User: The target is sirohydrochlorin chelatase from Saccharicrinis aurantiacus: MQNTTLIILGHGSKSKNAIEDFNYIVKLVADKNEFKNVAGAHMEIAEPSLQDVVKDLYEKGERDFVIFPYFLYNGMHIRFDIPGILDKLKAEYEGISFDFTAPIGQDPIMADLIVNKVSTHIAAK

The starting nanobody, numbered sequentially rather than by an antibody scheme: QVQLVESGGGLVQAGGSLRLSCAASGSIADAIRVGWYRQAPGKQRELVAAINSGGRILYADSVKGRFTLSRDNAKNTVYLQMNSLKPEDTAVYYCNVKFSRDYWGQGTQVTVSS

Folding the sequences together gives this model.
Amino acid sequence: MQNTTLIILGHGSKSKNAIEDFNYIVKLVADKNEFKNVAGAHMEIAEPSLQDVVKDLYEKGERDFVIFPYFLYNGMHIRFDIPGILDKLKAEYEGISFDFTAPIGQDPIMADLIVNKVSTHIAAK
Amino acid sequence: QVQLVESGGGLVQAGGSLRLSCAASGSIADAIRVGWYRQAPGKQRELVAAINSGGRILYADSVKGRFTLSRDNAKNTVYLQMNSLKPEDTAVYYCNVKFSRDYWGQGTQVTVSS
């Protein structure tokens, strides 16, 4: 994975706290040192947008992107909007490639995470 | 920022056709999604048809084969050709254009009598 740039794609929010929480997750993933680059982007509302991040990284020489949607549900954004954006970017930027992953939801690790957070909360009482 | 004006609604008998138009006040060429939604009385607004920024078109299962979505970017206009209309197609039809956020028209009533 050391030759891959990861873009973690959030929905977007006007809330500063929500943006900070998202950026924290992006930082935690970056700190794993598993990828060449890790960037956060937003589908709507918040900056930077997916298009902005791709433009910036492409201008810096990046060509191969993995897009990870930080979404709980496989809705219209996942099934329709984001694929359309990626198709347009692929037509606009020479030599670019995108690998669009399944979203964060429905992974067995999510069940482990929920159990851990609840157990920790109860234990801290 | 973008104003949307729908036209072409009205009363039609079952089996008939209508063509809806949506004129945008500015360019829609860079929109993430452009399309039509509808809302029947007592129901939630639902997708009818949409074009994404890559040019792919999605139709609701209930309208596939009967409705055709198209657009004319030079005129900043979106069209919905509705054929073989059924009473269950009766609704207010809304034009939708999505950039960083959604823009909506005021809606046009379509009524299909049996």

Model: Every structure and binding outcome here is computed, and none comes from measurement.

User: Does the binder's Asp30Tyr with Leu58Arg leave binding intact?

Model: No, it is predicted to impair binding severely. In the starting design, Asp30 in CDR1 forms a salt bridge with target Lys88, and Leu58 in CDR2 rests against target Phe80. The variant cannot be placed reliably, so either substitution could be responsible. The starting design stays.

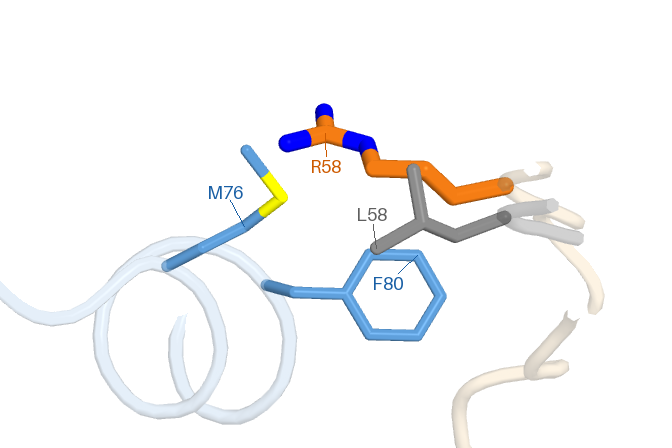
Leu58Arg beside target Met76 and Phe80, with the old side chain gray, the new one orange and target residues blue. Dashes in these pictures mark polar contacts in a single prediction; the text counts only contacts that most of the models share.

User: Does the Ser53Gly and Arg101Gly variant bind more tightly or more loosely than the starting design?

Model: More tightly, by prediction, and both substitutions carry forward. Ser53 in CDR2 hydrogen-bonds to the backbone of target Gly84 and Ile85, whereas glycine only grazes Gly84 and Lys88. Arg101 in CDR3 hardly reaches target Glu44, and its replacement has no stable contact. Elsewhere, binder Ala29 gains a backbone hydrogen bond to target Lys88, while binder Ile32 leaves target Met43. The glycines may let the loops settle differently, but neither can be credited alone.

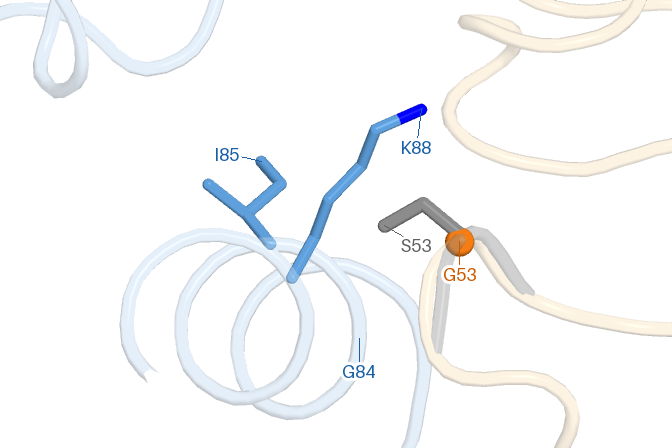
Ser53Gly beside target Gly84, Ile85 and Lys88.

User: Ile57Leu with Leu58Pro: keep or toss, binding-wise?

Model: Toss; predicted binding worsens greatly. Binder Ile57 only brushes target Phe80, while Leu58 lies against it, and the variant has no dependable binding geometry. Proline could distort this stretch of CDR2 backbone, though its effect is not isolated.

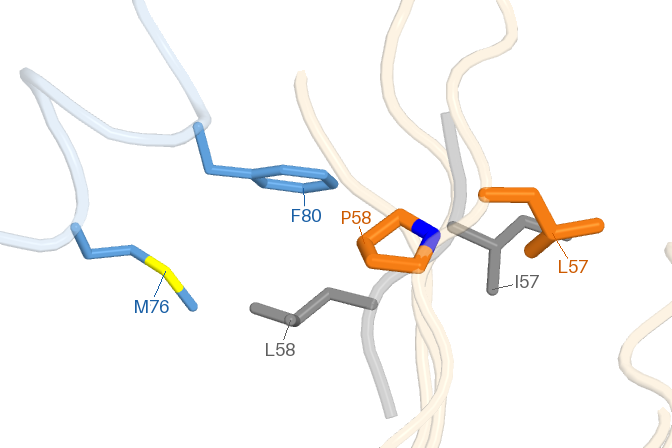
Leu58Pro and Ile57Leu near target Met76 and Phe80.

User: Is Gly54Asn an improvement or a regression over the best design so far?

Model: A large predicted regression. Gly54 in CDR2 shares a backbone-to-backbone hydrogen bond with target Gly84. Asparagine instead contacts and hydrogen-bonds to target Asp87. Having no side chain probably lets glycine approach the target helix closely, and the new bond appears to be a poor exchange.

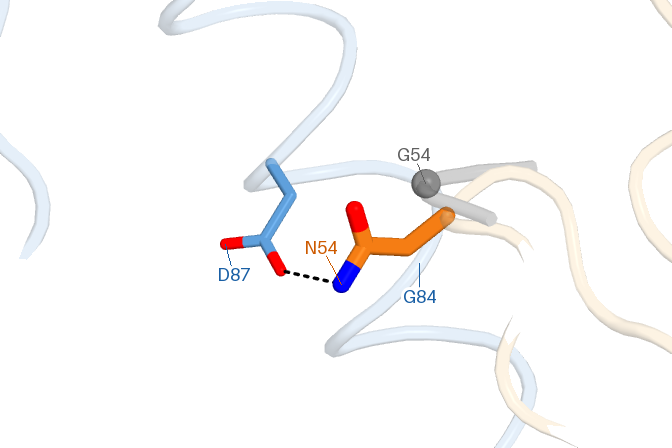
Gly54Asn beside target Gly84 and Asp87.

User: Any binding benefit from Ala50Glu?

Model: None. It is a major predicted liability. Both side chains at this CDR2 position meet target Phe80, but with glutamate, binder Arg33 and Leu47 lose contact with target Met76, and binder Asp30 sits near the similarly charged target Glu92. A larger, charged group beside the aromatic ring may push the binder out of position.

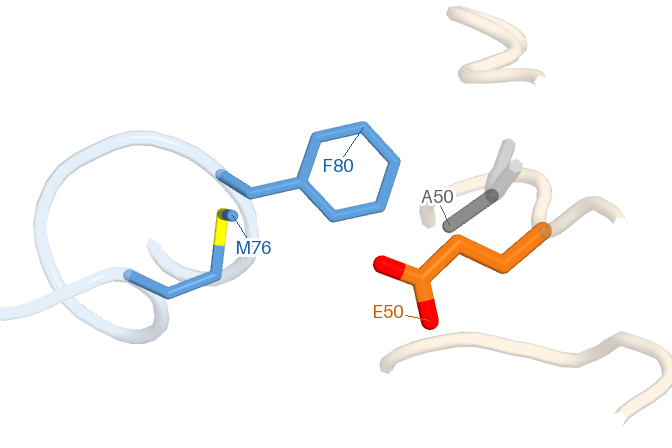
Ala50Glu beside target Met76 and Phe80.

User: Does Arg56Glu with Ser100Pro weaken the interaction?

Model: No, the modelled interaction is essentially unaffected. CDR2 position 56 trades a salt bridge with target Asp87 for contact with Phe80. CDR3 position 100 trades a hydrogen bond to the backbone of target Ile45 for contact with Glu44. Binder Lys98 also meets target His77, and the backbone of binder Gly101 bonds to Glu44. Gains may offset losses, and neither substitution is kept.

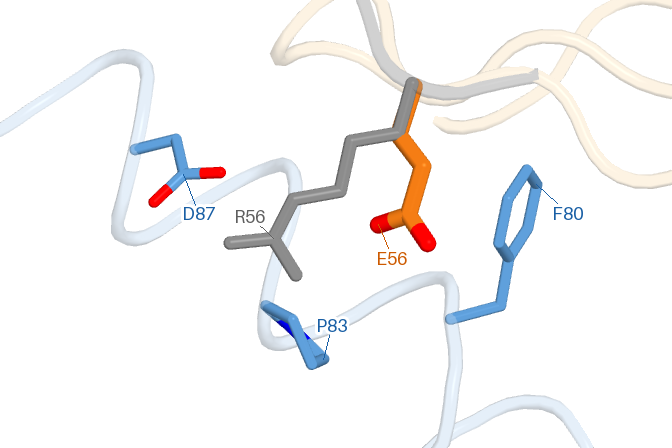
Arg56Glu near target Phe80, Pro83 and Asp87.

User: Does Leu58Lys with Ser100Gly leave binding intact?

Model: No, it impairs predicted binding. Lysine still lies against target Phe80, as leucine does, but brings a charge to a hydrophobic contact. Glycine loses serine's hydrogen bond to the backbone of target Ile45 and only skims Glu44 and Ile45. Either change could account for the decline.

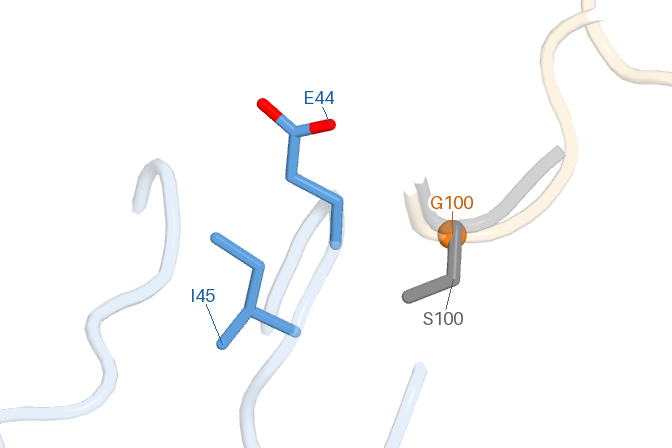
Ser100Gly beside target Glu44 and Ile45.

User: Does the Ala50Asn variant bind more tightly or more loosely than the best design so far?

Model: Much more loosely, by prediction. Asparagine keeps alanine's contact with target Phe80, but the binder's framework residue Leu47 again loses target Met76. Since a neutral amide fares badly just as glutamate does, charge alone is an unlikely explanation. The position seems to suit something small and nonpolar.

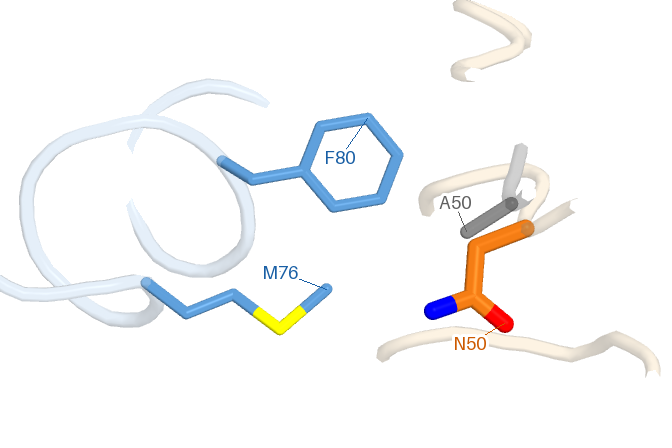
Ala50Asn beside target Met76 and Phe80.

User: Arg33Ile with Arg56Tyr: keep or toss?

Model: Toss; computed binding worsens sharply. Arg33 in CDR1 lies along target Met76 and Phe80 and forms a salt bridge with Asp81, while binder Arg56 pairs with target Asp87. No reliable complex emerges for the variant. Removing two positive charges that face an acidic helix is a plausible cause, though their shares are unknown.

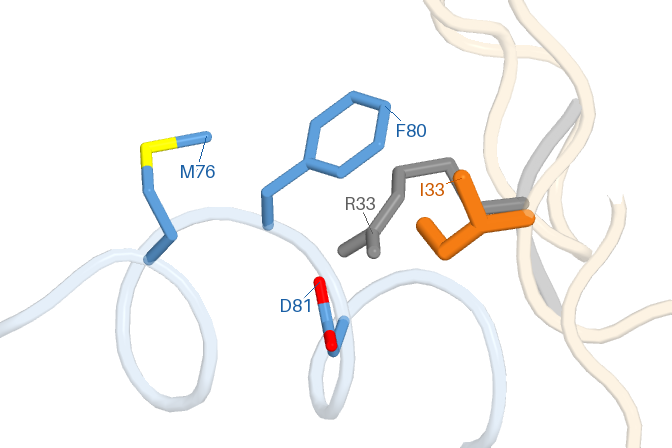
Arg33Ile near target Met76, Phe80 and Asp81.

User: Is Gly54Asn with Gly101Arg an improvement or a regression?

Model: A large regression in the model. Asparagine again replaces glycine's backbone hydrogen bond to target Gly84 with a bond to Asp87, although it touches both residues. Binder position 101 has no lasting contact either way, and binder Ser100 loses its bond to target Ile45. Gly54Asn is very damaging alone, so this says little about the restored arginine.

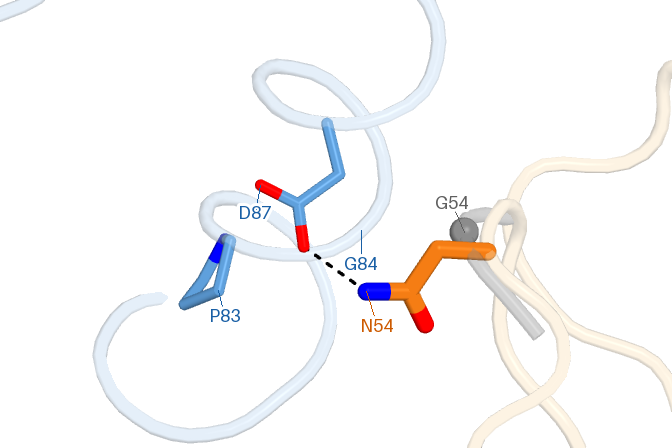
Gly54Asn beside target Pro83, Gly84 and Asp87.

User: Any binding benefit from Gly54Asp?

Model: None. It is a serious predicted liability, leaving no trustworthy placement of the binder. Like asparagine, aspartate adds a side chain where glycine's backbone bonds to target Gly84, which probably hinders that close approach. Its charge may also repel target Asp87.

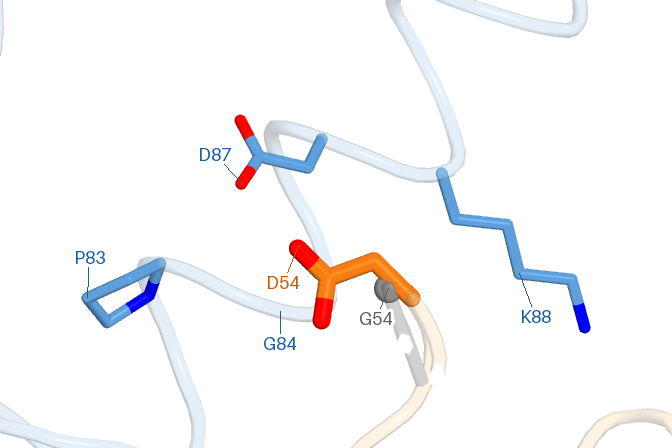
Gly54Asp near target Pro83, Gly84, Asp87 and Lys88.

User: Does Phe99Tyr weaken the interaction?

Model: No, the predicted interaction is essentially unchanged. Either ring at this CDR3 position makes only glancing contact with target Glu44, so the added hydroxyl appears to have little to do. Phe99 stays.

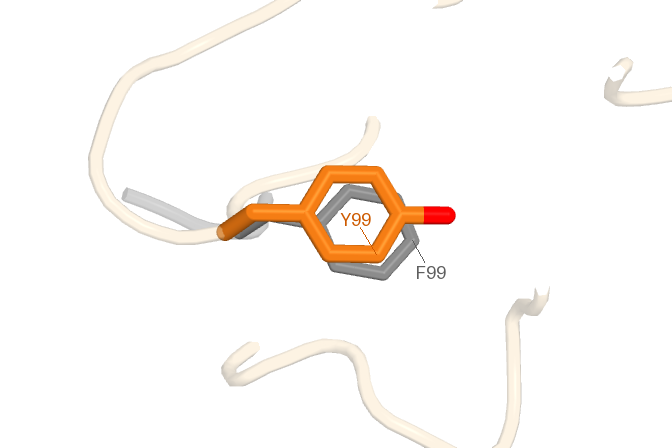
Phe99Tyr, with no target residue close enough to be drawn.

User: Does Ile51Leu with Lys98Tyr leave binding intact?

Model: Yes, predicted binding is essentially untouched. CDR2 position 51 scarcely meets target Phe80 with either side chain. In CDR3, Lys98's salt bridge with target Glu44 gives way to a tyrosine that presses against and hydrogen-bonds to both Glu44 and His77. Binder Gly101 gains a backbone bond to Glu44, while binder Leu47 loses target Met76. It looks like an even exchange, and neither substitution carries forward.

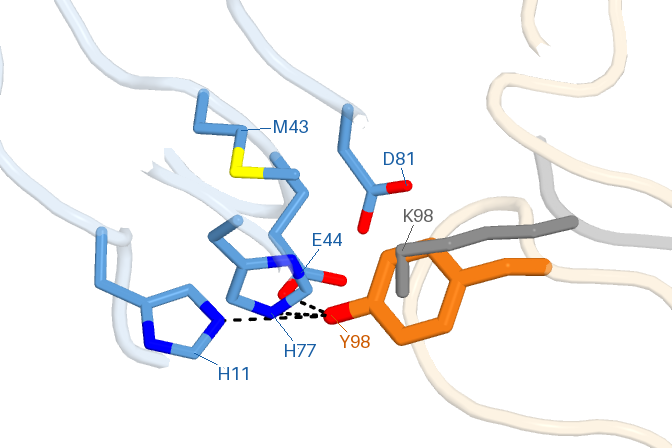
Lys98Tyr near target His11, Met43, Glu44, His77 and Asp81.

User: Does the Ile32Tyr variant bind more tightly or more loosely than the best design so far?

Model: More tightly in the prediction, so it is kept. Ile32 in CDR1 contacts target Asp81 and Ile85. Tyrosine retains both, extends to Met43, Glu44 and His77, and hydrogen-bonds to Glu44. Binder Leu58 takes over from Leu47 against target Met76. Binder Lys98 loses its salt bridge, and Ser100's side chain its bond to target Ile45. A ring spanning the target's helix and neighboring loop apparently outweighs those losses.

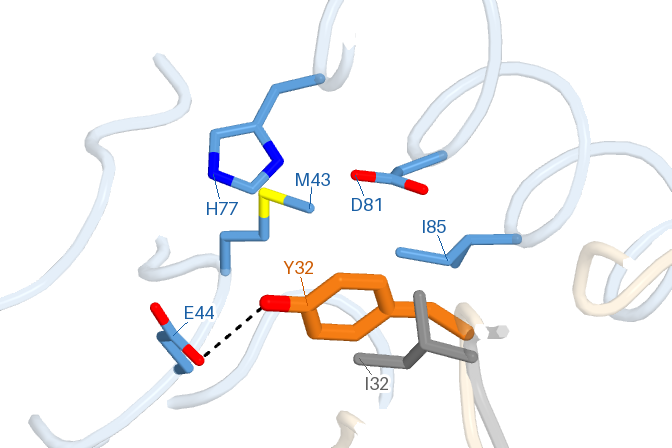
Ile32Tyr among target Met43, Glu44, His77, Asp81 and Ile85.

User: Tyr32Asn with Leu58Asp: keep or toss?

Model: Toss; expected binding is far worse, and the variant has no convincing docked arrangement. Asparagine is probably too short to reproduce Tyr32's reach across the target's loop and helix. Aspartate puts a charge where Leu58 covers target Met76 and Phe80. Either loss, or both, could matter.

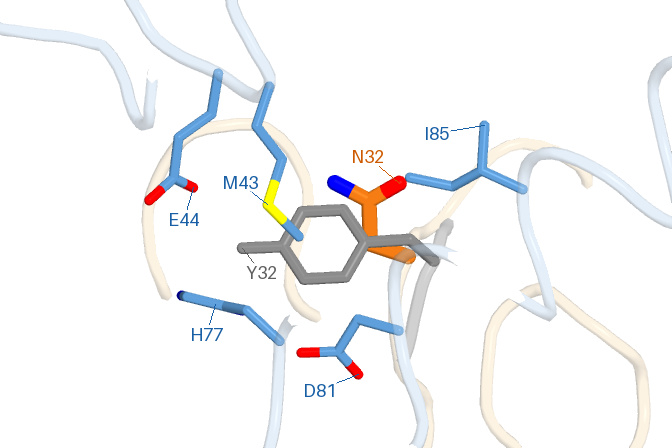
Tyr32Asn, laid onto the earlier design's pose, with target Met43, Glu44, His77, Asp81 and Ile85.

User: Is Ser100Asn an improvement or a regression?

Model: A predicted improvement, and it becomes the best design so far. With Tyr32 in place, binder Ser100 holds target Ile45 through a bond between their backbones. Asparagine also hydrogen-bonds to Ile45's backbone, and binder Gly101 gains a backbone bond to target Glu44. The longer polar side chain may align CDR3 better with this loop.

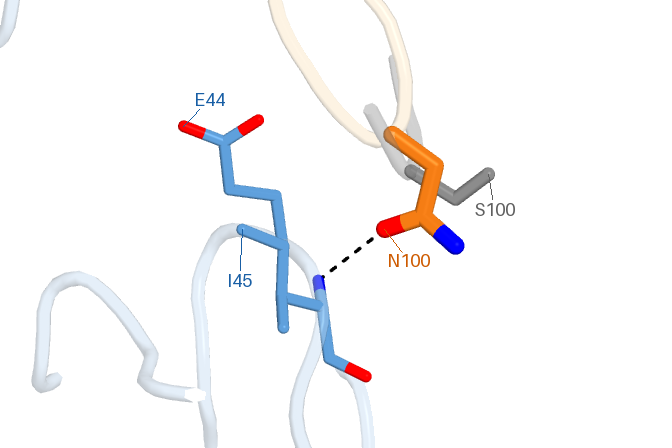
Ser100Asn beside target Glu44 and Ile45.

User: Any binding benefit from Arg33Lys?

Model: None. It is a large liability in the model. Lysine keeps the salt bridge with target Asp81 and the contact with Phe80, but misses Met76. Binder Asp30 also loses its salt bridge with target Lys88, and binder Tyr32 loses both its contact with target Met43 and its bond to Glu44. Positive charge alone seems insufficient: arginine's longer reach and flat guanidinium group may steady the surrounding interface.

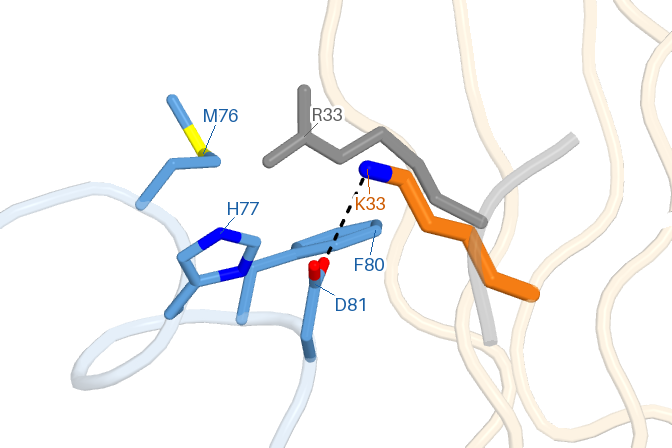
Arg33Lys near target Met76, His77, Phe80 and Asp81.

User: Does Ile51Trp with Asn100Leu weaken the interaction?

Model: Yes, it greatly weakens the predicted interaction. Tryptophan, like isoleucine, only brushes target Phe80. Leucine lacks asparagine's amide and bonds to target Ile45 backbone to backbone. Binder Arg33 no longer sits snugly against target Phe80 and Asp81, and binder Ala50 loses Phe80. Tryptophan's bulk might displace its neighbors, but the two effects cannot be separated.

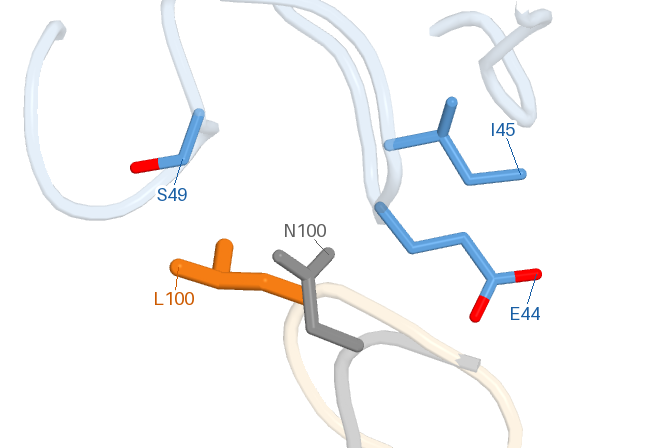
Asn100Leu near target Glu44, Ile45 and Ser49.

User: Does Asn52Asp with Gly101Ile leave binding intact?

Model: No, predicted binding is severely impaired, with no reliable bound position. Asn52 in CDR2 nestles against target Phe80 and Gly84 and hydrogen-bonds to Phe80's backbone, while Gly101's backbone bonds to target Glu44. Aspartate lacks the amide's hydrogen bond donor, and isoleucine may constrain CDR3, so both are suspects.

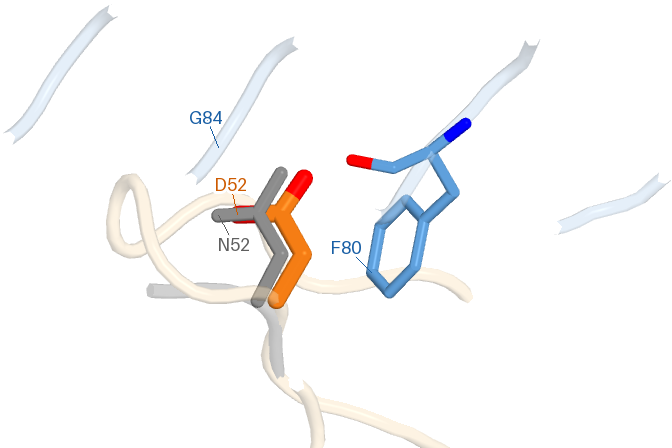
Asn52Asp, laid onto the earlier design's pose, with target Phe80 and Gly84.

User: Which design is best overall?

Model: The one carrying Ile32Tyr, Ser53Gly, Ser100Asn and Arg101Gly. It has a confidently modelled interface and is predicted to bind far better than the starting design.

Its sequence: QVQLVESGGGLVQAGGSLRLSCAASGSIADAYRVGWYRQAPGKQRELVAAINGGGRILYADSVKGRFTLSRDNAKNTVYLQMNSLKPEDTAVYYCNVKFNGDYWGQGTQVTVSS

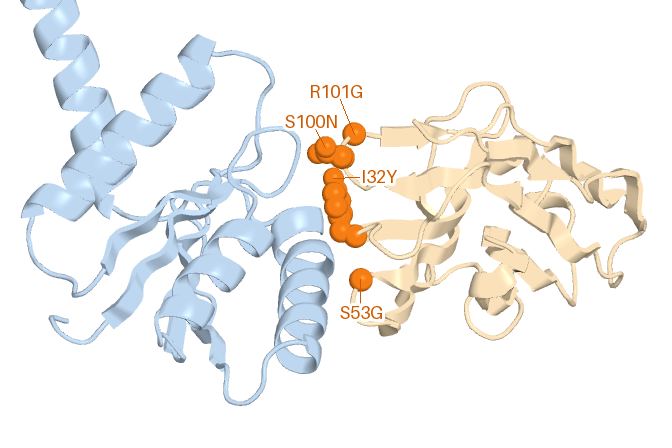
The whole final complex, with the target pale blue, the binder pale orange and side chains that differ from the start as orange spheres.

User: What does this target want from a binder?

Model: The predictions favor a binder that covers the target's helical surface from Met76 to Lys88 while also holding its loop from Met43 to Ile45. In CDR1, that means tyrosine at 32 to span both regions, and arginine at 33 to lie along target Met76 and Phe80 and pair with Asp81. Binder Ala29 and Asp30 engage target Lys88.

In CDR2, they favor small, nonpolar Ala50, the amide of Asn52 and hydrophobic Leu58 around target Phe80, although the evidence for 52 and 58 comes only from paired substitutions. Gly54 supplies the backbone bond to target Gly84. In CDR3, polar Asn100 and the backbone of Gly101 bond to the target loop, and the glycines at 53 and 101 are favored as a pair.

The predictions disfavor larger polar side chains at binder position 50, asparagine or aspartate at 54, and even the conservative lysine at 33. Variants with a charge or proline at 58 also fare poorly. Binder positions 56, 98 and 99 appear more tolerant, though the neutral variants there show that new contacts need not improve predicted binding.